The target is a threonyl/alanyl tRNA synthetase SAD domain-containing protein from Odoribacteraceae, possibly a single domain of it. Its binding site is formed mainly by helices and neighbouring loops, and the binder is a nanobody.

Target sequence: MEQEIQLNAHNKQEYPPMHTAEHLLNSQMVKYFHCERSFSAHIEKKKSKCDYHFKTAPAAEDIAMVEQAVNDIIQQNINVEEIFYPIEQVPASINLTRLPEPGIKTIRVIRIGDYDQCACIGQHVTNTAEIGTFRVISFDFNDGVLRIRFKLQTEEQKNKRE

Starting nanobody: EVQLVESGGGVVQPGGSLRLSCAASGFTFSKKVMYWYRQAAGIERELIASIALVGNAKYVDSVKGRFTISRDNSENTMYLQMNSLRAEDTGLYYCAADKFYTIPSPENLYWGQGTLVTVSS

Predicted structure:
């Protein structure tokens, strides 16, 4: 395995375990709070954050339930699927407003079991087992915006010597 | 034991209103996303509305603006206010709750027995 290259804006988008974790977080936030998916995200190798439009601050124990739900999904060892739809056949629930270019005929959708489907051009793990343990570090709520900060505990720590 | 008991169904004329209730017991109600499903004769149950932990609601298009889902966590009760009822709203209405914190699927839900709503002239 090659040593990781120093982080810059491009390399931040290429950490698949965190990017796939973000999709799972969004799916469970939408499920439990009926909010929209995050409108802003900063996905980094060590710590990431997602911003959501919320009317009222959530209780800390409700965020803990989302954290547990994300980890329960991870532990099911689900294959992360790439599905290519003709644009006219994309499910209506999938947001297409962020398409990279007009005239695209085929939409790449990332599906994680029955938990999430999202149009996406970034890299993902091939199986949720590669994500490791998802942890919410903190959250705060200000002016209708909920910010959740999270990290992954690396699975590399489990490959210790005998 | 988990129990979900629906009530409030009945016969009503088109354009009328009904209020359904779902009394829940055997679990921590405030920690569950709750659902209303309906089943017309000869077809599968369909989700029509869901309500989040803090009361945010989602609806399928066919009931938006006519139906209102709500919950009272202090009374462990979910409601469905149905206005402007039409013949196509006729069916058996089920209350449902997640069995687990993670996946909503028919096998992962607790179900009530249903309450019949008939919309006819």
């Amino acid at each position: 395995m090659e040593q990781e290259i120093q982080l810059n804006a491009h390399n931040k988008q290429e950490y698949p375990p965190m990017h796939t974790a973000e999709h799972l977080l969004n799916s469970q936030m939408v499920k439990y709070f009926h909010c929209e998916r995050s409108f802003s995200a900063h996905i980094e190798k060590k710590k990431s954050k997602c911003d959501y439009h919320f009317k009222t601050a959530p209780a800390a124990e409700d965020i803990a339930m989302v954290e547990q739900a994300v980890n329960d999904i991870i532990q099911q060892n689900i294959n992360v699927e790439e599905i290519f739809y003709p644009i006219e056949q994309v499910p209506a629930s999938i947001n297409l407003t962020r398409l990279p270019e007009p005239g695209i005929k085929t939409i790449r959708v990332i599906r994680i079991g029955d938990y999430d489907q999202c149009a996406c051009i970034g890299q993902h793990v091939t199986n949720t087992a590669e994500i490791g343990t998802f942890r919410v570090i903190s959250f705060d709520f200000n002016d209708g915006v909920l910010r959740i900060r999270f990290k992954l505990q690396t699975e590399e720590q489990k490959n210790k010597r005998e | 034991e988990v129990q979900l008991v629906e009530s409030g169904g009945g016969v009503v004329q088109p354009g009328g209103s009904l209020r359904l209730s779902c009394a829940a017991s055997g679990f921590t109600f405030s920690k569950k996303v709750m659902y209303w499903y309906r089943q017309a004769a000869g077809i599968e149950r369909e989700l029509i509305a869901s309500i989040a932990l803090v009361g945010n609601a989602k609806y399928v298009d066919s009931v938006k603006g006519r139906f209102t889902i709500s919950r009272d966590n202090s009374e462990n009760t979910m409601y469905l206010q149905m206005n402007s009822l039409r013949a196509e709203d006729t069916g058996l209405y089920y209350c449902a709750a997640d069995k687990f914190y993670t996946i909503p699927s028919p096998e992962n839900l607790y179900w009530g027995q249903g309450t019949l709503v008939t919309v006819s002239s």

All structures and binding effects described here are computed predictions, not experimental measurements. Numbering is sequential along each chain, not by an antibody scheme. Every mutation is in the binder, and each mutant is built from and compared with the best design so far, called the reference.

Initially, Lys31 in the binder's CDR1 loop pairs with target Glu61 and Asp62. CDR2 lies along target Tyr32, Phe33 and His34, while CDR3 reaches target Lys31, Tyr32 and Tyr115.

Mutating serine 50 to asparagine weakens the modelled interaction. The CDR2 serine hydrogen-bonds to target His34, and the longer amide may not fit that geometry. The mutant cannot be placed reliably, so its contacts are unknown.

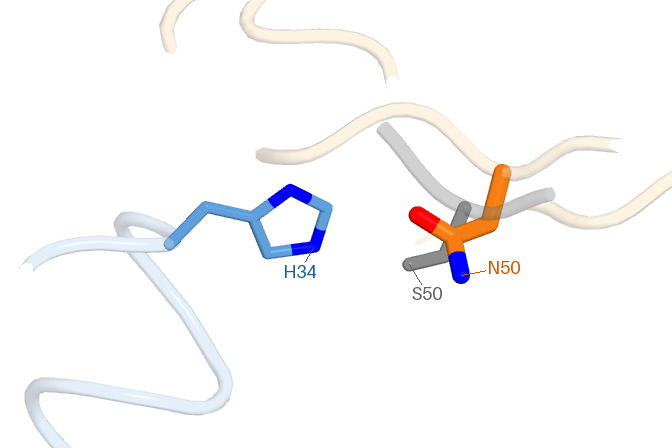
Serine 50 to asparagine beside target His34, with the old side chain gray, the new one orange and the target blue. Dashes in these pictures mark polar contacts in a single prediction; the text goes by what most predictions agree on, which may be fewer bonds.

With threonine 102 changed to isoleucine, the design ranks lower. This CDR3 residue bonds to target Lys31 through its backbone and rests against target Tyr115. A larger branched side chain may crowd the spot, though no dependable structure confirms it.

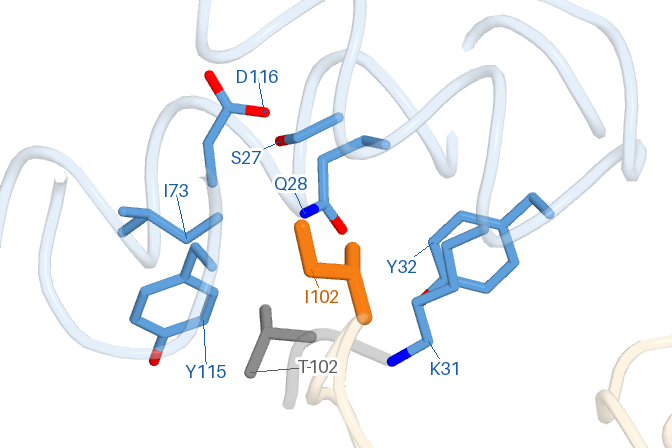
Threonine 102 to isoleucine, overlaid on the reference pose near target Lys31, Tyr32 and Tyr115.

Changing tyrosine 101 to tryptophan is predicted to impair binding. The CDR3 tyrosine lies against target Tyr32, whereas the mutant's placement is uncertain. Tryptophan is also aromatic, but its double ring may be too bulky.

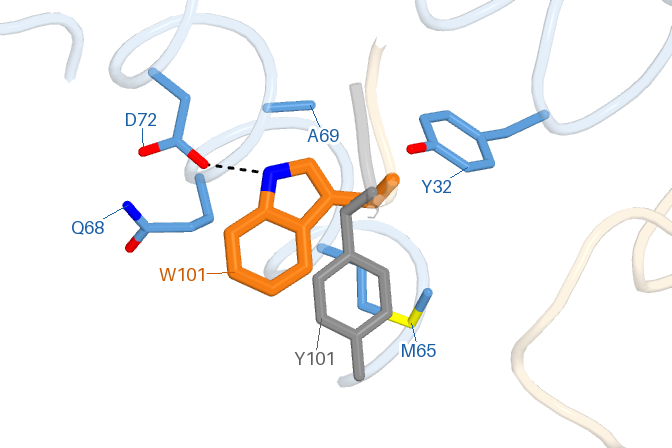
Tyrosine 101 to tryptophan near target Tyr32, Met65, Gln68 and Ala69.

The lysine 58 to asparagine mutant ranks about level with the reference and is not kept. Both side chains contact target His34 from CDR2, suggesting that the positive charge is dispensable. Elsewhere, binder Thr102 loses its backbone bond to target Lys31.

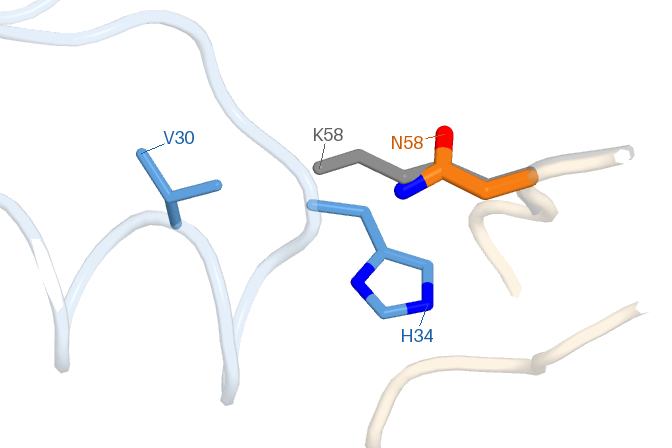
Lysine 58 to asparagine beside target Val30 and His34.

Combining lysine 31 to threonine, serine 50 to threonine and alanine 57 to tyrosine gives a mutant that scores far below the reference. No reliable complex emerges. Threonine cannot reproduce the lysine's salt bridges to target Glu61 and Asp62, but the other mutations, both near target His34, may also contribute.

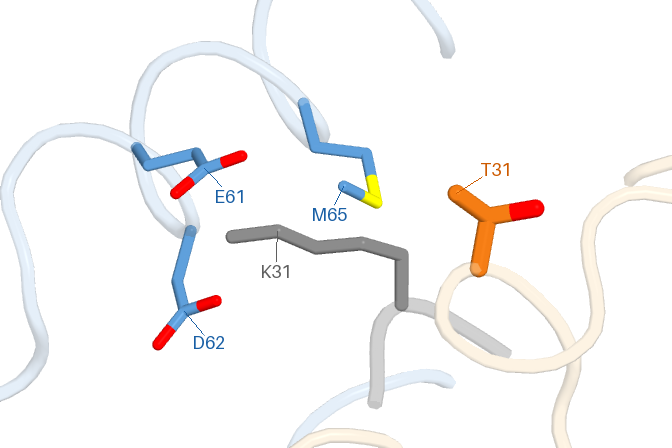
Lysine 31 to threonine near target Glu61, Asp62 and Met65.

Together, lysine 31 to histidine, lysine 58 to threonine and threonine 102 to serine make the modelled interaction much weaker. Histidine, shorter and mostly neutral, is probably a poor partner for the target's acidic pair. With all three loops altered and the pose unresolved, the cause remains open.

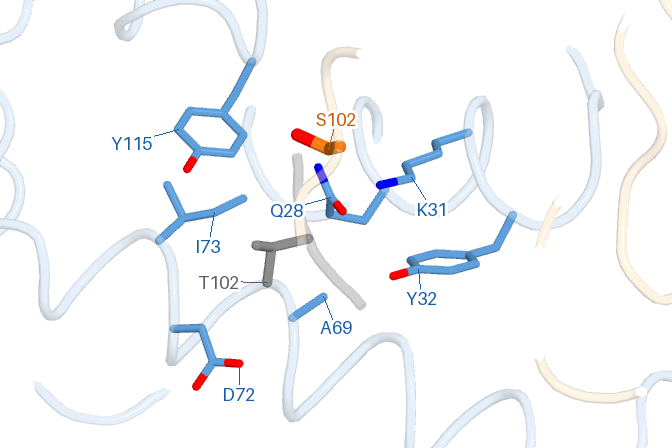
Threonine 102 to serine, overlaid on the reference pose near target Lys31, Tyr32 and Tyr115.

A mutant carrying serine 50 to arginine, alanine 57 to serine and tyrosine 101 to glutamate ranks far lower. It puts a long cation where a small hydroxyl meets target His34, and a charge where a ring meets target Tyr32. Either could explain why it finds no clear placement.

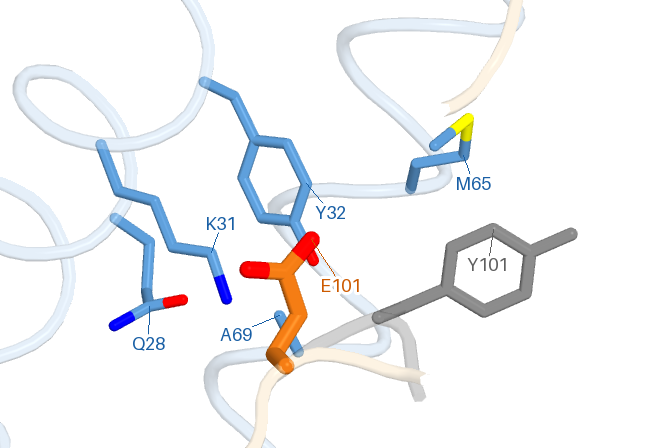
Tyrosine 101 to glutamate, overlaid on the reference pose near target Lys31, Tyr32 and Met65.

Mutating valine 54 to leucine makes the modelled interaction much stronger, and this mutant becomes the reference. The CDR2 valine only grazes target Asp62, whereas leucine nestles against target Phe33, Phe54 and Pro58. Its extra carbon apparently brings this hydrophobic patch within reach.

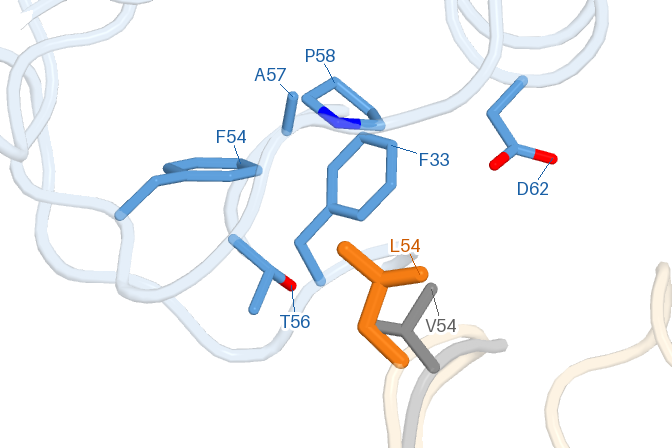
Valine 54 to leucine among target Phe33, Phe54, Pro58 and Asp62.

The leucine 54 to isoleucine mutant scores far below the new reference. It retains target Phe33 but loses Phe54 and Pro58, and gains elsewhere, including a salt bridge to target Glu61, do not compensate. Isoleucine, like valine, branches next to the backbone, so shape seems to matter as well as hydrophobicity.

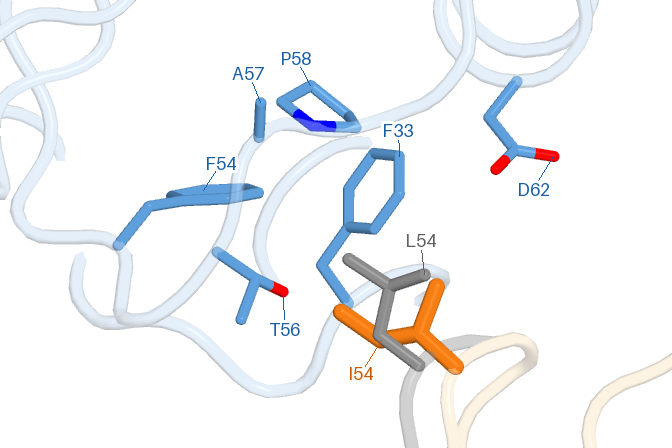
Leucine 54 to isoleucine among target Phe33, Phe54 and Pro58.

Changing alanine 52 to leucine, tyrosine 101 to serine and threonine 102 to serine is predicted to impair binding severely. Leucine may crowd target Phe33 and His34, while serine removes a ring that now contacts target Met65 and Ala69. The mutant's structure is too uncertain to separate these effects.

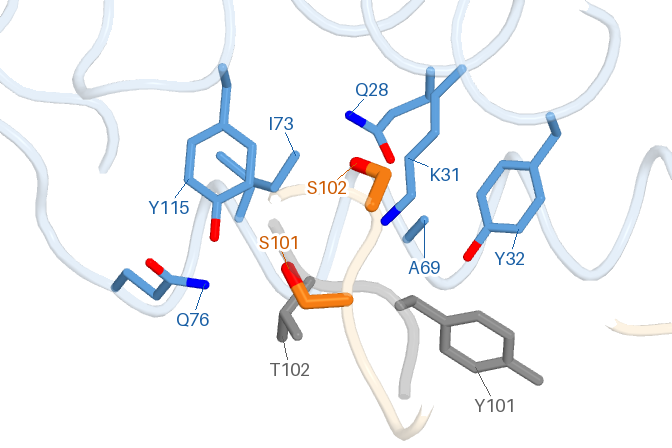
Threonine 102 to serine and tyrosine 101 to serine, overlaid on the reference pose near target Lys31, Tyr32 and Ala69.

With leucine 53 mutated to proline, the design ranks much lower. The CDR2 leucine shares a backbone-to-backbone hydrogen bond with target Tyr32 and also touches target Asp62. Proline, which lacks an amide hydrogen, keeps only the packing against Tyr32. Binder Leu54 also loses target Phe54 and Pro58, suggesting that the disturbance spreads along the loop.

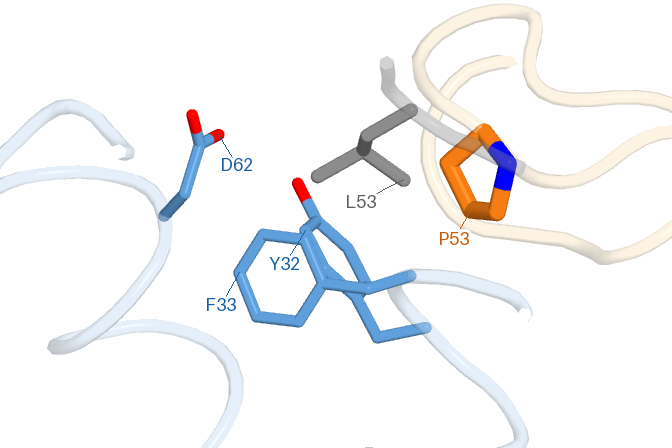
Leucine 53 to proline beside target Tyr32, Phe33 and Asp62.

Shortening lysine 31 to alanine weakens the modelled interaction. In this reference the lysine only brushes target Glu61 and Met65. Alanine settles against Met65, while binder Tyr101 loses that contact. The positive charge may help near the target's acids even without a steady salt bridge.

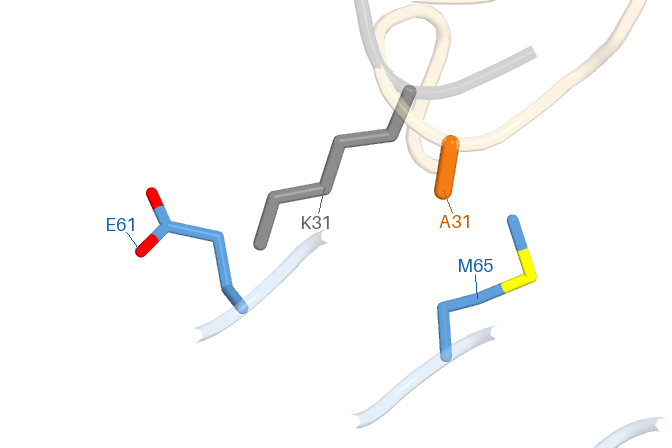
Lysine 31 to alanine near target Glu61 and Met65.

The combination of leucine 53 to proline, aspartate 98 to glutamate and threonine 102 to glycine scores far below the reference. It yields no trustworthy pose. Lengthening binder Asp98 may strain its salt bridge to target Lys31, but the proline is so damaging alone that little can be concluded about its companions.

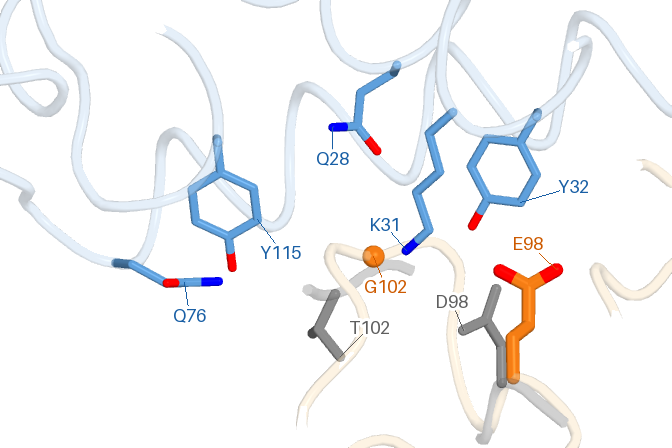
Threonine 102 to glycine and aspartate 98 to glutamate, overlaid on the reference pose near target Lys31 and Tyr115.

Mutating lysine 31 to aspartate is predicted to impair binding greatly. Aspartate contacts target Met65, but binder Leu53 loses target Asp62 and binder Leu54 loses target Phe54. Repulsion from the target's acidic pair would explain why reversing the charge costs more than removing it.

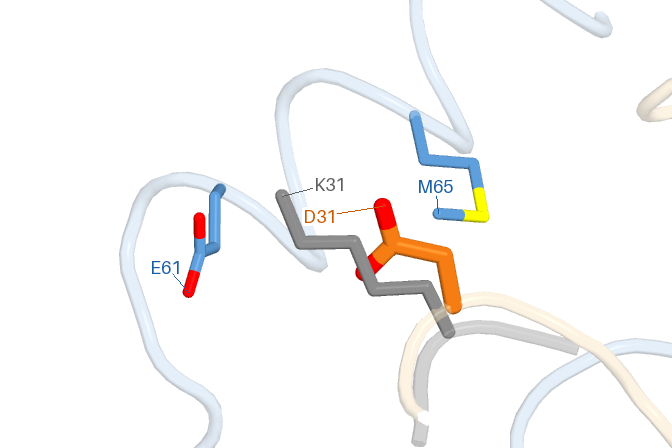
Lysine 31 to aspartate near target Glu61 and Met65.

A mutant with alanine 52 to glycine, alanine 57 to proline and serine 105 to threonine ranks higher and becomes the reference. Gly52 trades packing against target Phe33 and His34 for a backbone hydrogen bond to His34, and binder Lys31 regains its salt bridge to target Glu61. Position 57 still only skims His34, and position 105 makes no lasting contact in either form. Glycine may let CDR2 approach more closely, but no mutation here is tested alone.

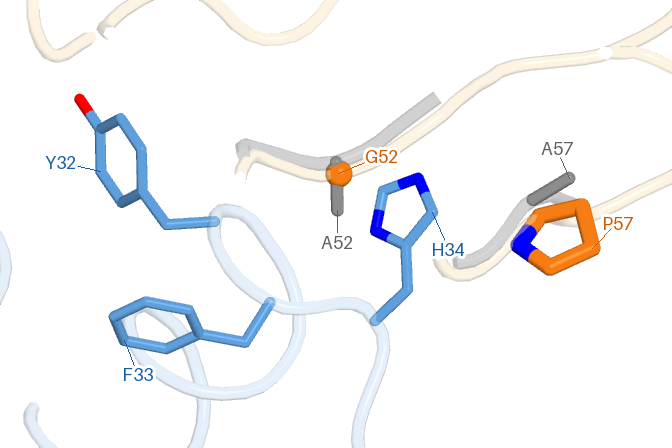
Alanine 52 to glycine and alanine 57 to proline beside target Tyr32, Phe33 and His34.

Changing phenylalanine 100 to glycine, tyrosine 101 to leucine and isoleucine 103 to leucine strengthens the modelled interaction, and all three are carried forward. Position 100 gives up faint contacts with target Lys31 and Tyr32. Position 101 leaves target Tyr32, Met65, Gln68 and Ala69 and merely grazes target Lys31, while position 103 stays against target Asp114 and Tyr115. These CDR3 contacts do not explain the gain.

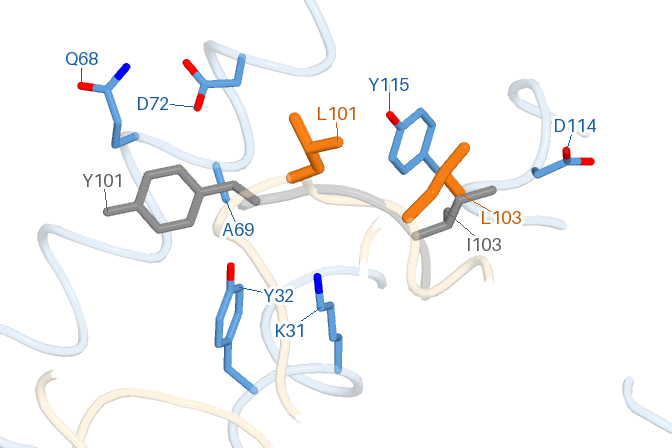
Tyrosine 101 to leucine and isoleucine 103 to leucine near target Lys31, Tyr32, Asp114 and Tyr115.

On its own, threonine 102 to glycine is predicted to improve binding, and it is kept. The backbone bond to target Lys31 needs no side chain and survives, while binder Leu101 gains contact with target Met65. Removing bulk may let CDR3 settle, consistent with the loss on introducing isoleucine. The earlier low-ranking mutants with serine or glycine here all carry other mutations, which could mask a benefit.

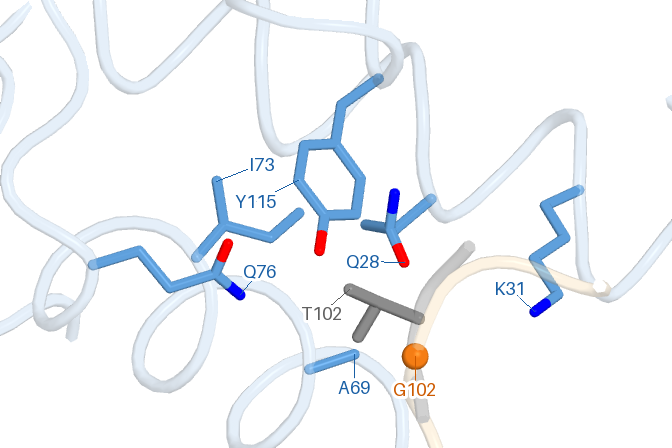
Threonine 102 to glycine near target Gln28, Lys31, Ile73 and Tyr115.

This last mutant is the best design overall and ranks far above the start, with a confidently predicted interface. It differs by Gly52, Leu54, Pro57, Gly100, Leu101, Gly102, Leu103 and Thr105.

Final nanobody: EVQLVESGGGVVQPGGSLRLSCAASGFTFSKKVMYWYRQAAGIERELIASIGLLGNPKYVDSVKGRFTISRDNSENTMYLQMNSLRAEDTGLYYCAADKGLGLPTPENLYWGQGTLVTVSS

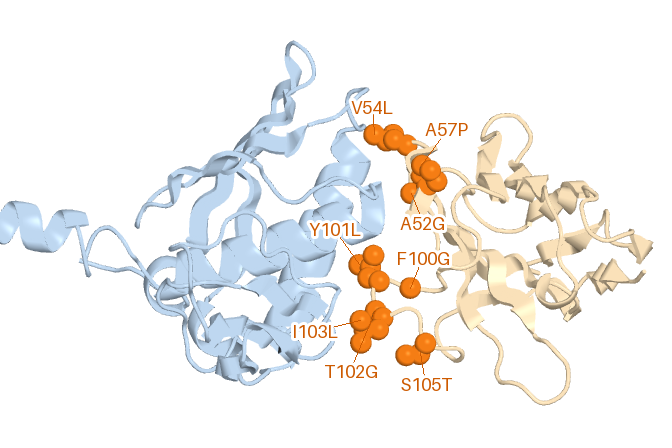
The final complex, with the target pale blue, the binder pale orange and side chains that differ from the start as orange spheres.

Against this target, the predictions most clearly favor leucine at binder position 54, reaching target Phe33, Phe54 and Pro58. The rest of CDR2 follows target residues 32 to 34, with a backbone bond from Leu53, hydrogen bonds from Ser50 and Asn56, and a small residue at 52. Complementary charges complete the polar contacts: binder Lys31 faces target Glu61 and Asp62, and binder Asp98 faces target Lys31. The favored CDR3 has glycine at 102 between two leucines, Leu101 against target Tyr32, Met65, Gln68 and Ala69, and Leu103 against target Asp114 and Tyr115. In the binder, the predictions argue against valine or isoleucine at 54, proline at 53, removing or reversing the charge at 31, and added bulk at 50, 101 or 102.